# Side-chain choices for a minibinder against an AraC/XylS-type protein

The chemical problem at this site is to cover nonpolar side chains spread across both strands and helices while accommodating the charges and exposed backbone around them. The target is an HTH AraC/XylS-type domain-containing protein from Bacteroidota, and the sequence used may represent one domain of it.

Target sequence: MQELQPEYNQFRISVPIEFESIFSHFYFAENNSDQPVTKTLLPTFQTILLFCFGKNASMKTKEKTIISVDKCITFGPIRHSFEYTLPSKTSILVANFKDDAFYRFFGKAMISNHFAIHPDQLLTENCFTDLWYELSQINSTQEQVNHILKFSQPYVQDQDSTSQLLSNFKDENVNPIKAIAEKTNQSERNIQLKQKEKFGYSSKEINRYNRFLKAIHLIEKEIENQHKVEWFNIINECNYYDQSQLIHDFKHFLSIPPSQYVKFQQDICNPRSE

Starting binder: ETFLQRLMREGSERVDELDAQVAEAKRRLEADGSEADARELERLRQRRREVAQQYLNELSEFLRGGFQ

This is the structural model for those sequences.
Amino acid sequence: MQELQPEYNQFRISVPIEFESIFSHFYFAENNSDQPVTKTLLPTFQTILLFCFGKNASMKTKEKTIISVDKCITFGPIRHSFEYTLPSKTSILVANFKDDAFYRFFGKAMISNHFAIHPDQLLTENCFTDLWYELSQINSTQEQVNHILKFSQPYVQDQDSTSQLLSNFKDENVNPIKAIAEKTNQSERNIQLKQKEKFGYSSKEINRYNRFLKAIHLIEKEIENQHKVEWFNIINECNYYDQSQLIHDFKHFLSIPPSQYVKFQQDICNPRSE
Amino acid sequence: ETFLQRLMREGSERVDELDAQVAEAKRRLEADGSEADARELERLRQRRREVAQQYLNELSEFLRGGFQ
């Protein structure tokens, strides 16, 4: 039985339906313990806006650079795992931007180098520093979120038609760039450039990530249902060219080969027979 | 050692230890057949399921990615 980590609290906060095209969700964490808490997070390809109250949270990048959060920071699209440390008596509130919403809000996506920046550096005023002070006076996390939603609404630009098609594309078996280019009589290059400009990542990057997530879920399903993994089924169902490509994706995202991941899943799910 | 590697190693070690304890409790029940041996076997099986679920939950949280 896990003891509650009695003084570290975290939860997801849903947004009203009218904001679901802008934010996937908000996240809150607070560390009321006497010790710092460090978490390692897998990428999501989302860009975040983070407000920090109390001491300064820190993030450690893949390049081992440590970034201290002074009141607020924006970071992403998150392409690589990273560590963050929440000192004692410190809390964070995180807005997770969906699709091209960061571009629609700030007028540009964060594209290269994946560096963290104070959001006032993206604007010419102290809007986010002032927002941070306003949030610091609000005791309810839900009311803090409501305040951020109200703050954000007049600044969000309408989504252009190509970006709408990219955001709403549902057919897992078809390349979105090719399909949208054909549907709209545009070049694939033009659609690719718009994806990178508005979303902050290429179609290639997000397709690799989504293919990997599909592989993870299918592996878990096969172990649960059949107690083993048929690799050619994973490769075929997830549209991998071969096993080497699957191995490269696992090493890229998890730093382990897929066989090691499968062995763990099997060991945990299936008690040894005596 | 990355976070995932540590999680996987610790989880495997813990469930291997519990599986060995279950195997020993099962041998004792087969030898003696007491009600106490039966309760101990079931207690260890339940503990094994709970520990496995804890590690699966932690892995699931990690794999959801980002600030979830």

The binder has 68 residues, arranged as two helices and a short tail. Each design applies one or more swaps to the best sequence so far, the incumbent, and is compared with it. No experimental measurements are involved: all structures and binding effects are computational predictions.

## 1. Design T2Q

When T2Q is modeled, the complex is about as stable as before. Near the binder's N-terminus, Thr2 only grazes the target's Ser255, whereas Gln2 hydrogen-bonds to it. A bond at this edge may offer little over hydration. The starting sequence remains the incumbent.

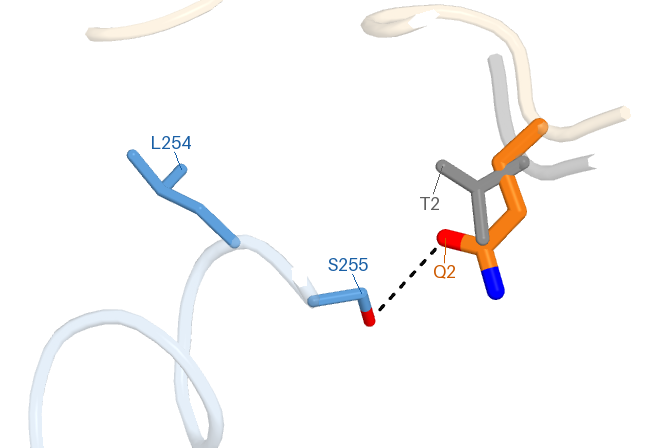
T2Q near the target's Leu254 and Ser255, with old side chains gray, new ones orange and target residues blue in all close-ups. Dashes in these pictures mark polar contacts in a single prediction; the discussion ignores those that don't recur across predictions.

## 2. Design F67Q

There is reason to expect that F67Q weakens binding. The tail's Phe67 nestles among the target's Tyr27, Leu41, Ile48, Leu50, Phe82, Tyr84 and Val94, and its backbone hydrogen-bonds to His25 and Asn96. Gln67 trades all this for a backbone bond to Tyr84. A polar amide seems a poor substitute for a ring in this hydrophobic pocket, so Phe67 stays.

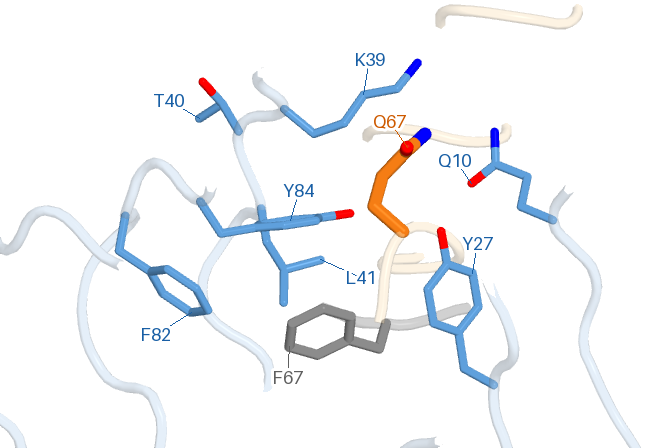
F67Q with the target's Tyr27, Leu41, Phe82 and Tyr84.

## 3. Design L59F

The sequence containing L59F is predicted to bind much more loosely and is discarded. In the binder's second helix, both Leu59 and Phe59 rest against the target's Tyr261 and Phe264. The unchanged partners do not explain the loss, although the ring may be too bulky.

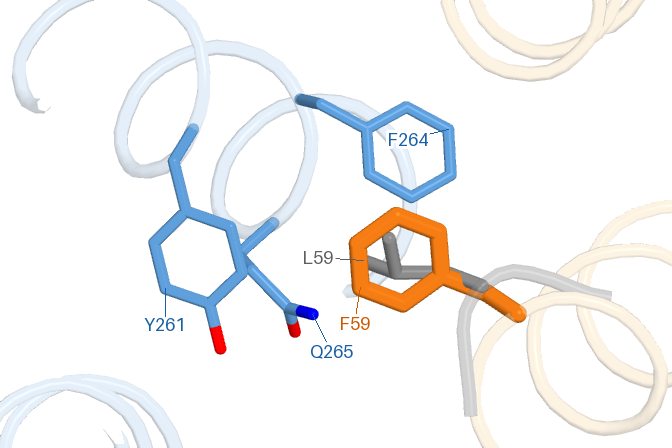
L59F with the target's Tyr261, Phe264 and Gln265.

## 4. Design L59I

For L59I, the predicted effect is favorable. Ile59 keeps the target's Phe264 but relinquishes Tyr261, while the binder's Leu63 gains the target's Leu254. That gain also appears with the neutral T2Q, so the better inference is that isoleucine's branching suits this aromatic surface. This design becomes the incumbent.

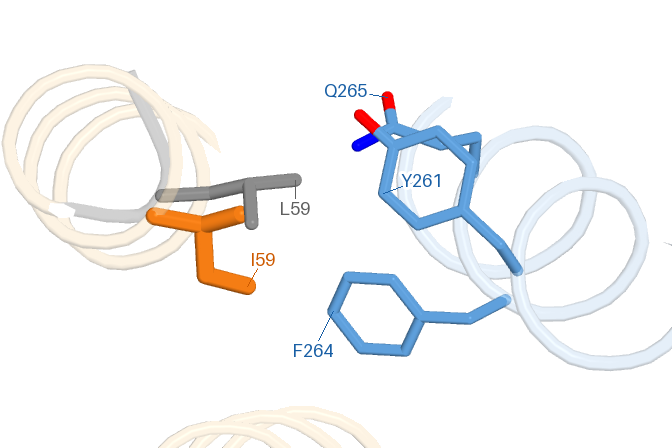
L59I with the target's Tyr261, Phe264 and Gln265.

## 5. Design E58Q, F62R, F67S

When E58Q, F62R and F67S are modeled together, the complex is greatly destabilized. Ser67 vacates the pocket, Arg62 retains the target's Leu42 but loses Thr40, and residue 58 remains marginal. The binder shifts, breaking the backbone hydrogen bond between its Gly66 and the target's Leu42. Losing Phe67 probably contributes, though no swap is isolated, and none is kept.

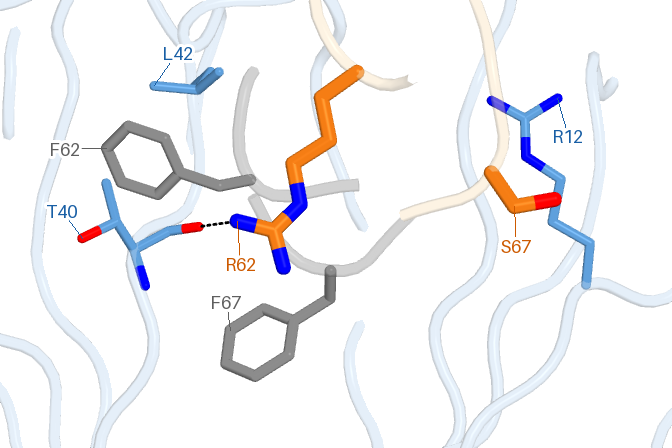
F67S and F62R near the target's Arg12, Thr40 and Leu42, with the old binder overlaid on the new pose.

## 6. Design L56M, I59V, F67S

L56M, I59V and F67S together are expected to make binding far weaker. In the second helix, Met56 keeps the target's Ile268 but loses Cys269, and Val59 still meets Phe264. Ser67 hydrogen-bonds to the target's Thr40 and Tyr84, but the binder again moves and loses its Gly66 bond. These polar contacts apparently cannot replace a buried ring, although the other swaps may share the cost. The incumbent stands.

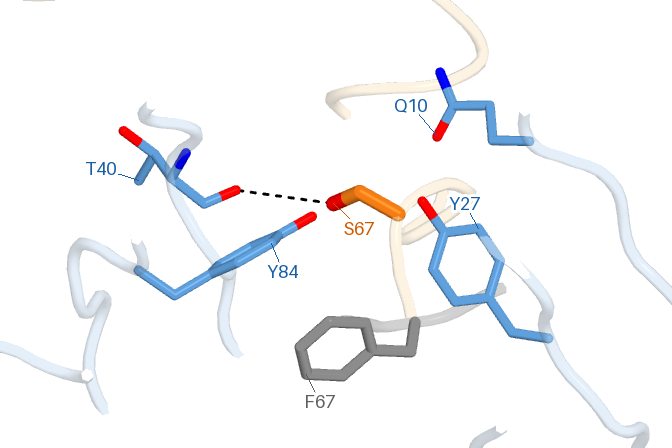
F67S near the target's Tyr27, Thr40 and Tyr84, with the old binder overlaid on the new pose.

## 7. Design G65L

The sequence containing G65L binds far more loosely in the prediction. The tail's Gly65 lies lightly against the target's Leu42, Pro43 and Thr44, and Leu65 finds no firm contact either. Meanwhile, Gly66 loses its bond to the target's Leu42, and Phe67 its bond to Asn96. Glycine, which is retained, probably permits a backbone shape that seats the tail.

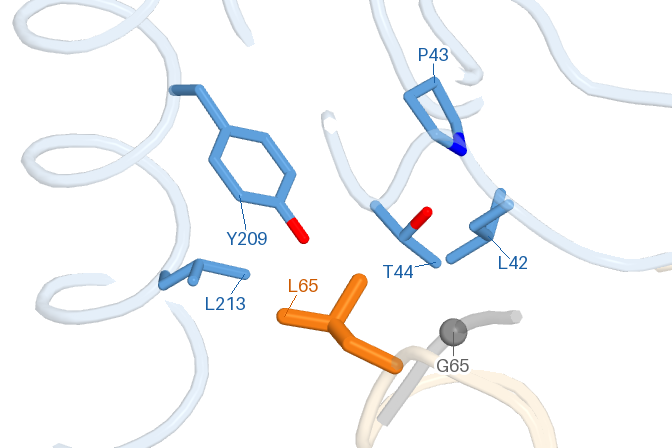
G65L with the target's Leu42, Pro43, Thr44 and Tyr209.

## 8. Design R48Q

R48Q is computed to be strongly unfavorable. From the second helix, Arg48 hydrogen-bonds to the backbone of the target's Asp267 and Ile268, where a helix ends and carbonyl oxygens can welcome a positive donor. The shorter, neutral Gln48 retains only the packing against Pro271. Arginine's reach and charge therefore appear important, and it stays.

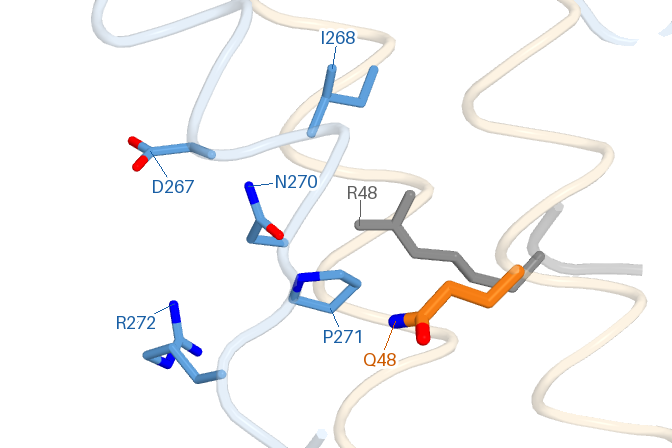
R48Q with the target's Asp267, Ile268 and Pro271.

## 9. Design S12T, R14E, F62I

Modeling S12T, R14E and F62I destabilizes the complex. In the first helix, residue 12 scarcely reaches the target and residue 14 has no lasting contact, before or after. Ile62 holds the target's Leu42 but gives up Thr40, suggesting that phenylalanine spans the pair better. Its share of the loss is unresolved, and the swaps are dropped.

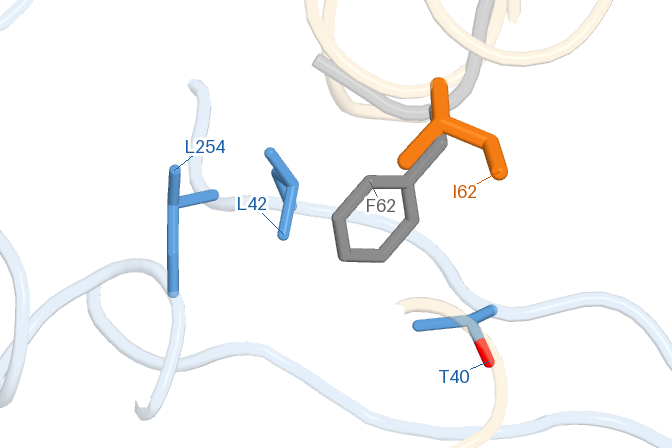
F62I with the target's Thr40, Leu42 and Leu254.

## 10. Design D19E, Y55L, L56F

There is reason to expect much weaker binding with D19E, Y55L and L56F. Glu19 adds a hydrogen bond to the target's Ser273, and Leu55 settles against Phe264 and Ile268. Phe56, however, leaves the target's Ile268 and Cys269 for Glu220, Ile223, Glu224 and Gln265. This largely polar patch may suit a phenyl ring poorly, though the swaps cannot be separated. None is adopted.

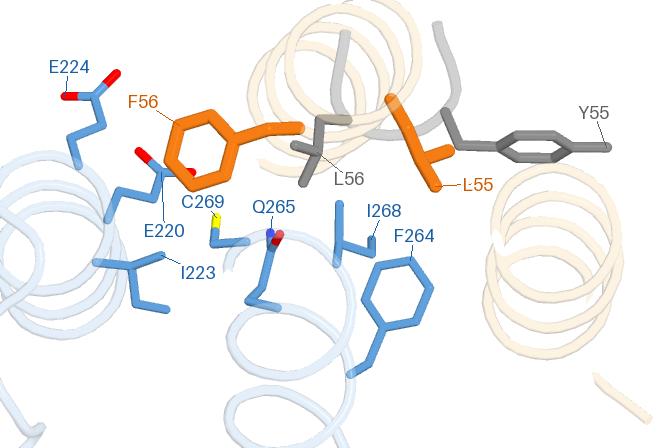
L56F and Y55L with the target's Glu220, Glu224, Phe264 and Ile268.

## 11. Design G65Q

The sequence containing G65Q is predicted to bind much less tightly. Gln65 packs against the target's Tyr209, a contact glycine lacks, yet Gly66 again loses its bond to the target's Leu42. Polar and nonpolar replacements thus fare alike, which points to a backbone requirement. Gly65 remains.

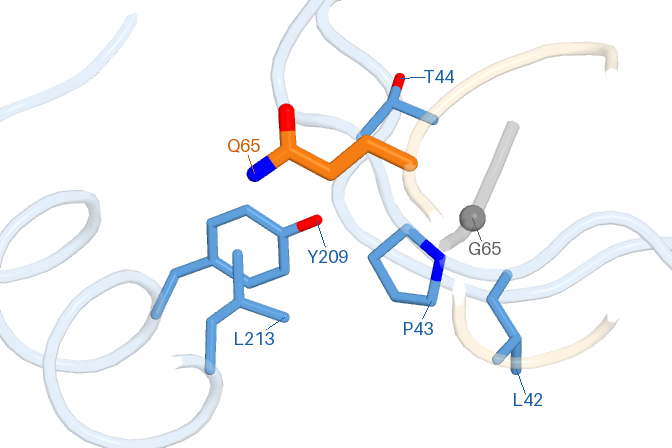
G65Q with the target's Leu42, Pro43 and Tyr209.

## 12. Design D37S, E61R, L63V

Together, D37S, E61R and L63V are favorable in the model. All lie in the second helix, with residue 37 away from the interface. Arg61 packs against the target's Gln10, to which Glu61 hydrogen-bonds. The smaller Val63 exchanges the target's Leu42 for Ile216 while keeping Leu254 and Tyr261, and the binder's Glu58 gains a salt bridge to the target's Lys39. The helix may sit better, but no single swap can be credited. All three enter the new incumbent.

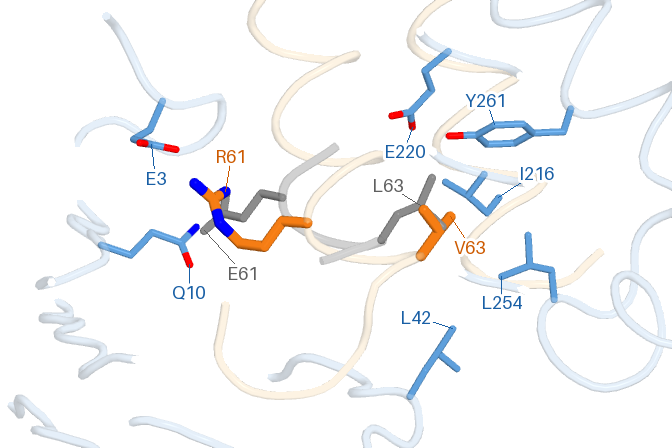
L63V and E61R with the target's Gln10, Ile216, Leu254 and Tyr261.

## 13. Design I59F

When I59F is modeled, the complex is severely destabilized. Ile59 now touches both Tyr261 and Phe264 of the target, and Phe59 adds Gln265. Further along the helix, however, Arg48 loses its bond to the target's Asp267. As with L59F, excess bulk is a plausible cause, and Ile59 stays.

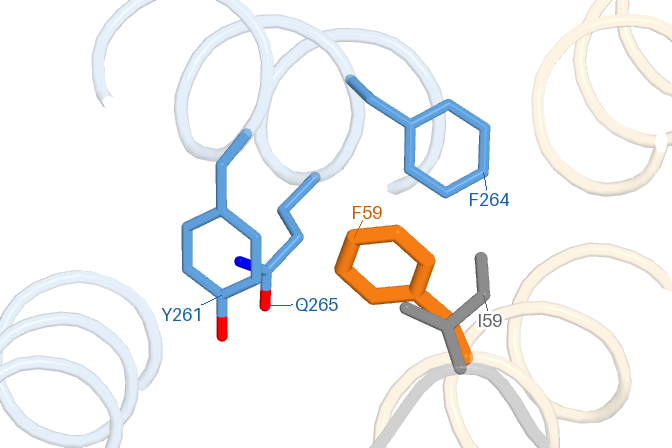
I59F with the target's Tyr261, Phe264 and Gln265.

## 14. Design F3E, L7F, D32E

F3E, L7F and D32E are expected to leave binding about as strong as before. Unlike the detached Phe3, the binder's Glu3 hydrogen-bonds to the target's Thr40 and touches Lys39, but Glu58 loses its salt bridge to that lysine. Residue 7 remains peripheral and residue 32 out of contact. Gains and losses may cancel, and the incumbent is unchanged.

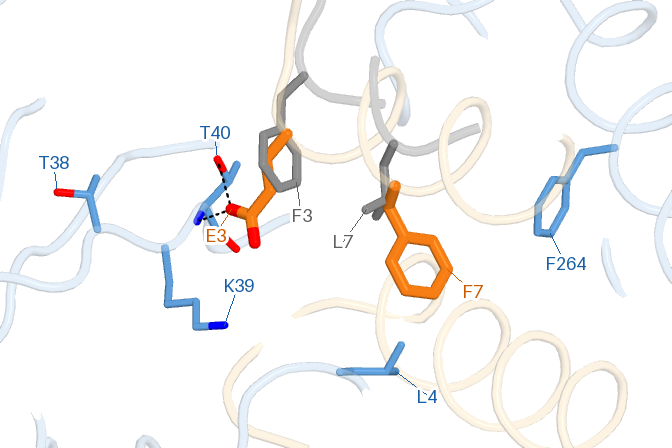
F3E and L7F with the target's Lys39, Thr40 and Phe264.

## 15. Design D16N, A20D, S60R

The sequence containing D16N, A20D and S60R binds with essentially unchanged predicted tightness. Asn16 gives up a salt bridge to the target's Arg272, while Asp20 forms one. Arg60 pairs with the target's Glu220 and Glu224, extending well beyond serine's faint contact. Such ion pairs may barely repay the cost of shedding water. The swaps are not carried forward.

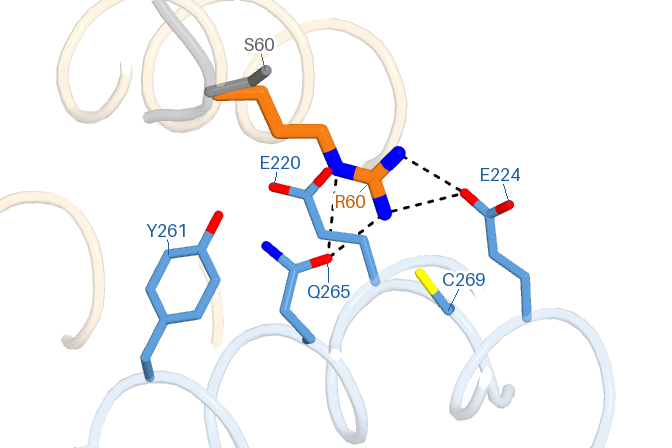
S60R with the target's Glu220, Glu224 and Gln265.

## 16. Design R45W, R48F, G66L

The predicted effect of R45W, R48F and G66L is strongly unfavorable. Trp45 replaces a salt bridge to the target's Glu274 with packing, Phe48 cannot hydrogen-bond to Asp267 and Ile268, and Leu66 loses the backbone bond to Leu42. R48Q suggests that removing Arg48 could suffice, although every swap sacrifices a polar interaction. The incumbent holds.

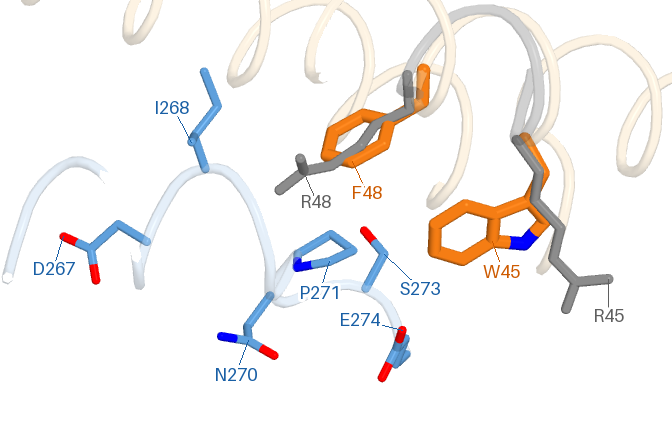
R48F and R45W with the target's Asp267, Ile268, Pro271 and Glu274.

## 17. Design L56F, E58D, R61H

When L56F, E58D and R61H are modeled, the complex loses stability. Phe56 again leaves the target's Ile268 for the area around Glu220 and Glu224, this time keeping Cys269. The shorter Asp58 and His61 lose the target's Lys39 and Gln10, respectively. Both misplaced bulk and reduced reach could contribute, and the swaps are rejected.

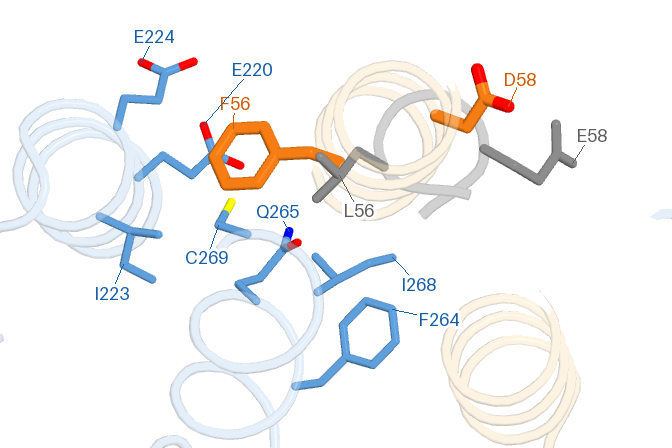
L56F and E58D with the target's Glu220, Glu224, Ile268 and Cys269.

## What the predictions favor

The best overall is design 12, which carries D37S, L59I, E61R and L63V. It is predicted to bind better than the starting sequence, with a confidently modeled interface.

Final binder: ETFLQRLMREGSERVDELDAQVAEAKRRLEADGSEASARELERLRQRRREVAQQYLNEISRFVRGGFQ

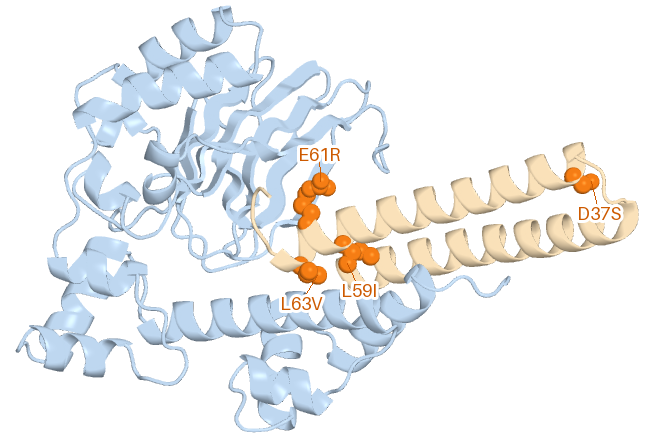
The final complex, with the target pale blue, the binder pale orange and side chains that differ from the start shown as orange spheres.

The predictions favor a binder that places Phe67 in the pocket lined by the target's Tyr27, Phe82 and Tyr84. The tail leading there does best with Gly65, which appears to let Gly66 hydrogen-bond to the target's Leu42. Against the target's Tyr261 and Phe264, position 59 prefers isoleucine to leucine, and either to phenylalanine. Position 48 calls for arginine, a long positive donor for the backbone of the target's Asp267 and Ile268.

With less certainty, since their swaps come in groups, the models favor Leu56 against the target's Ile268, Phe62 across Thr40 and Leu42, a compact Val63 beside Ile216, and the long side chains of Glu58 and Arg61 reaching Lys39 and Gln10.

The changes to avoid are polar residues at binder position 67, side chains at 65, removal of Arg48, and phenylalanine at 59 and probably 56. Extra hydrogen bonds and salt bridges around the rim bring no clear predicted gain in the designs tried.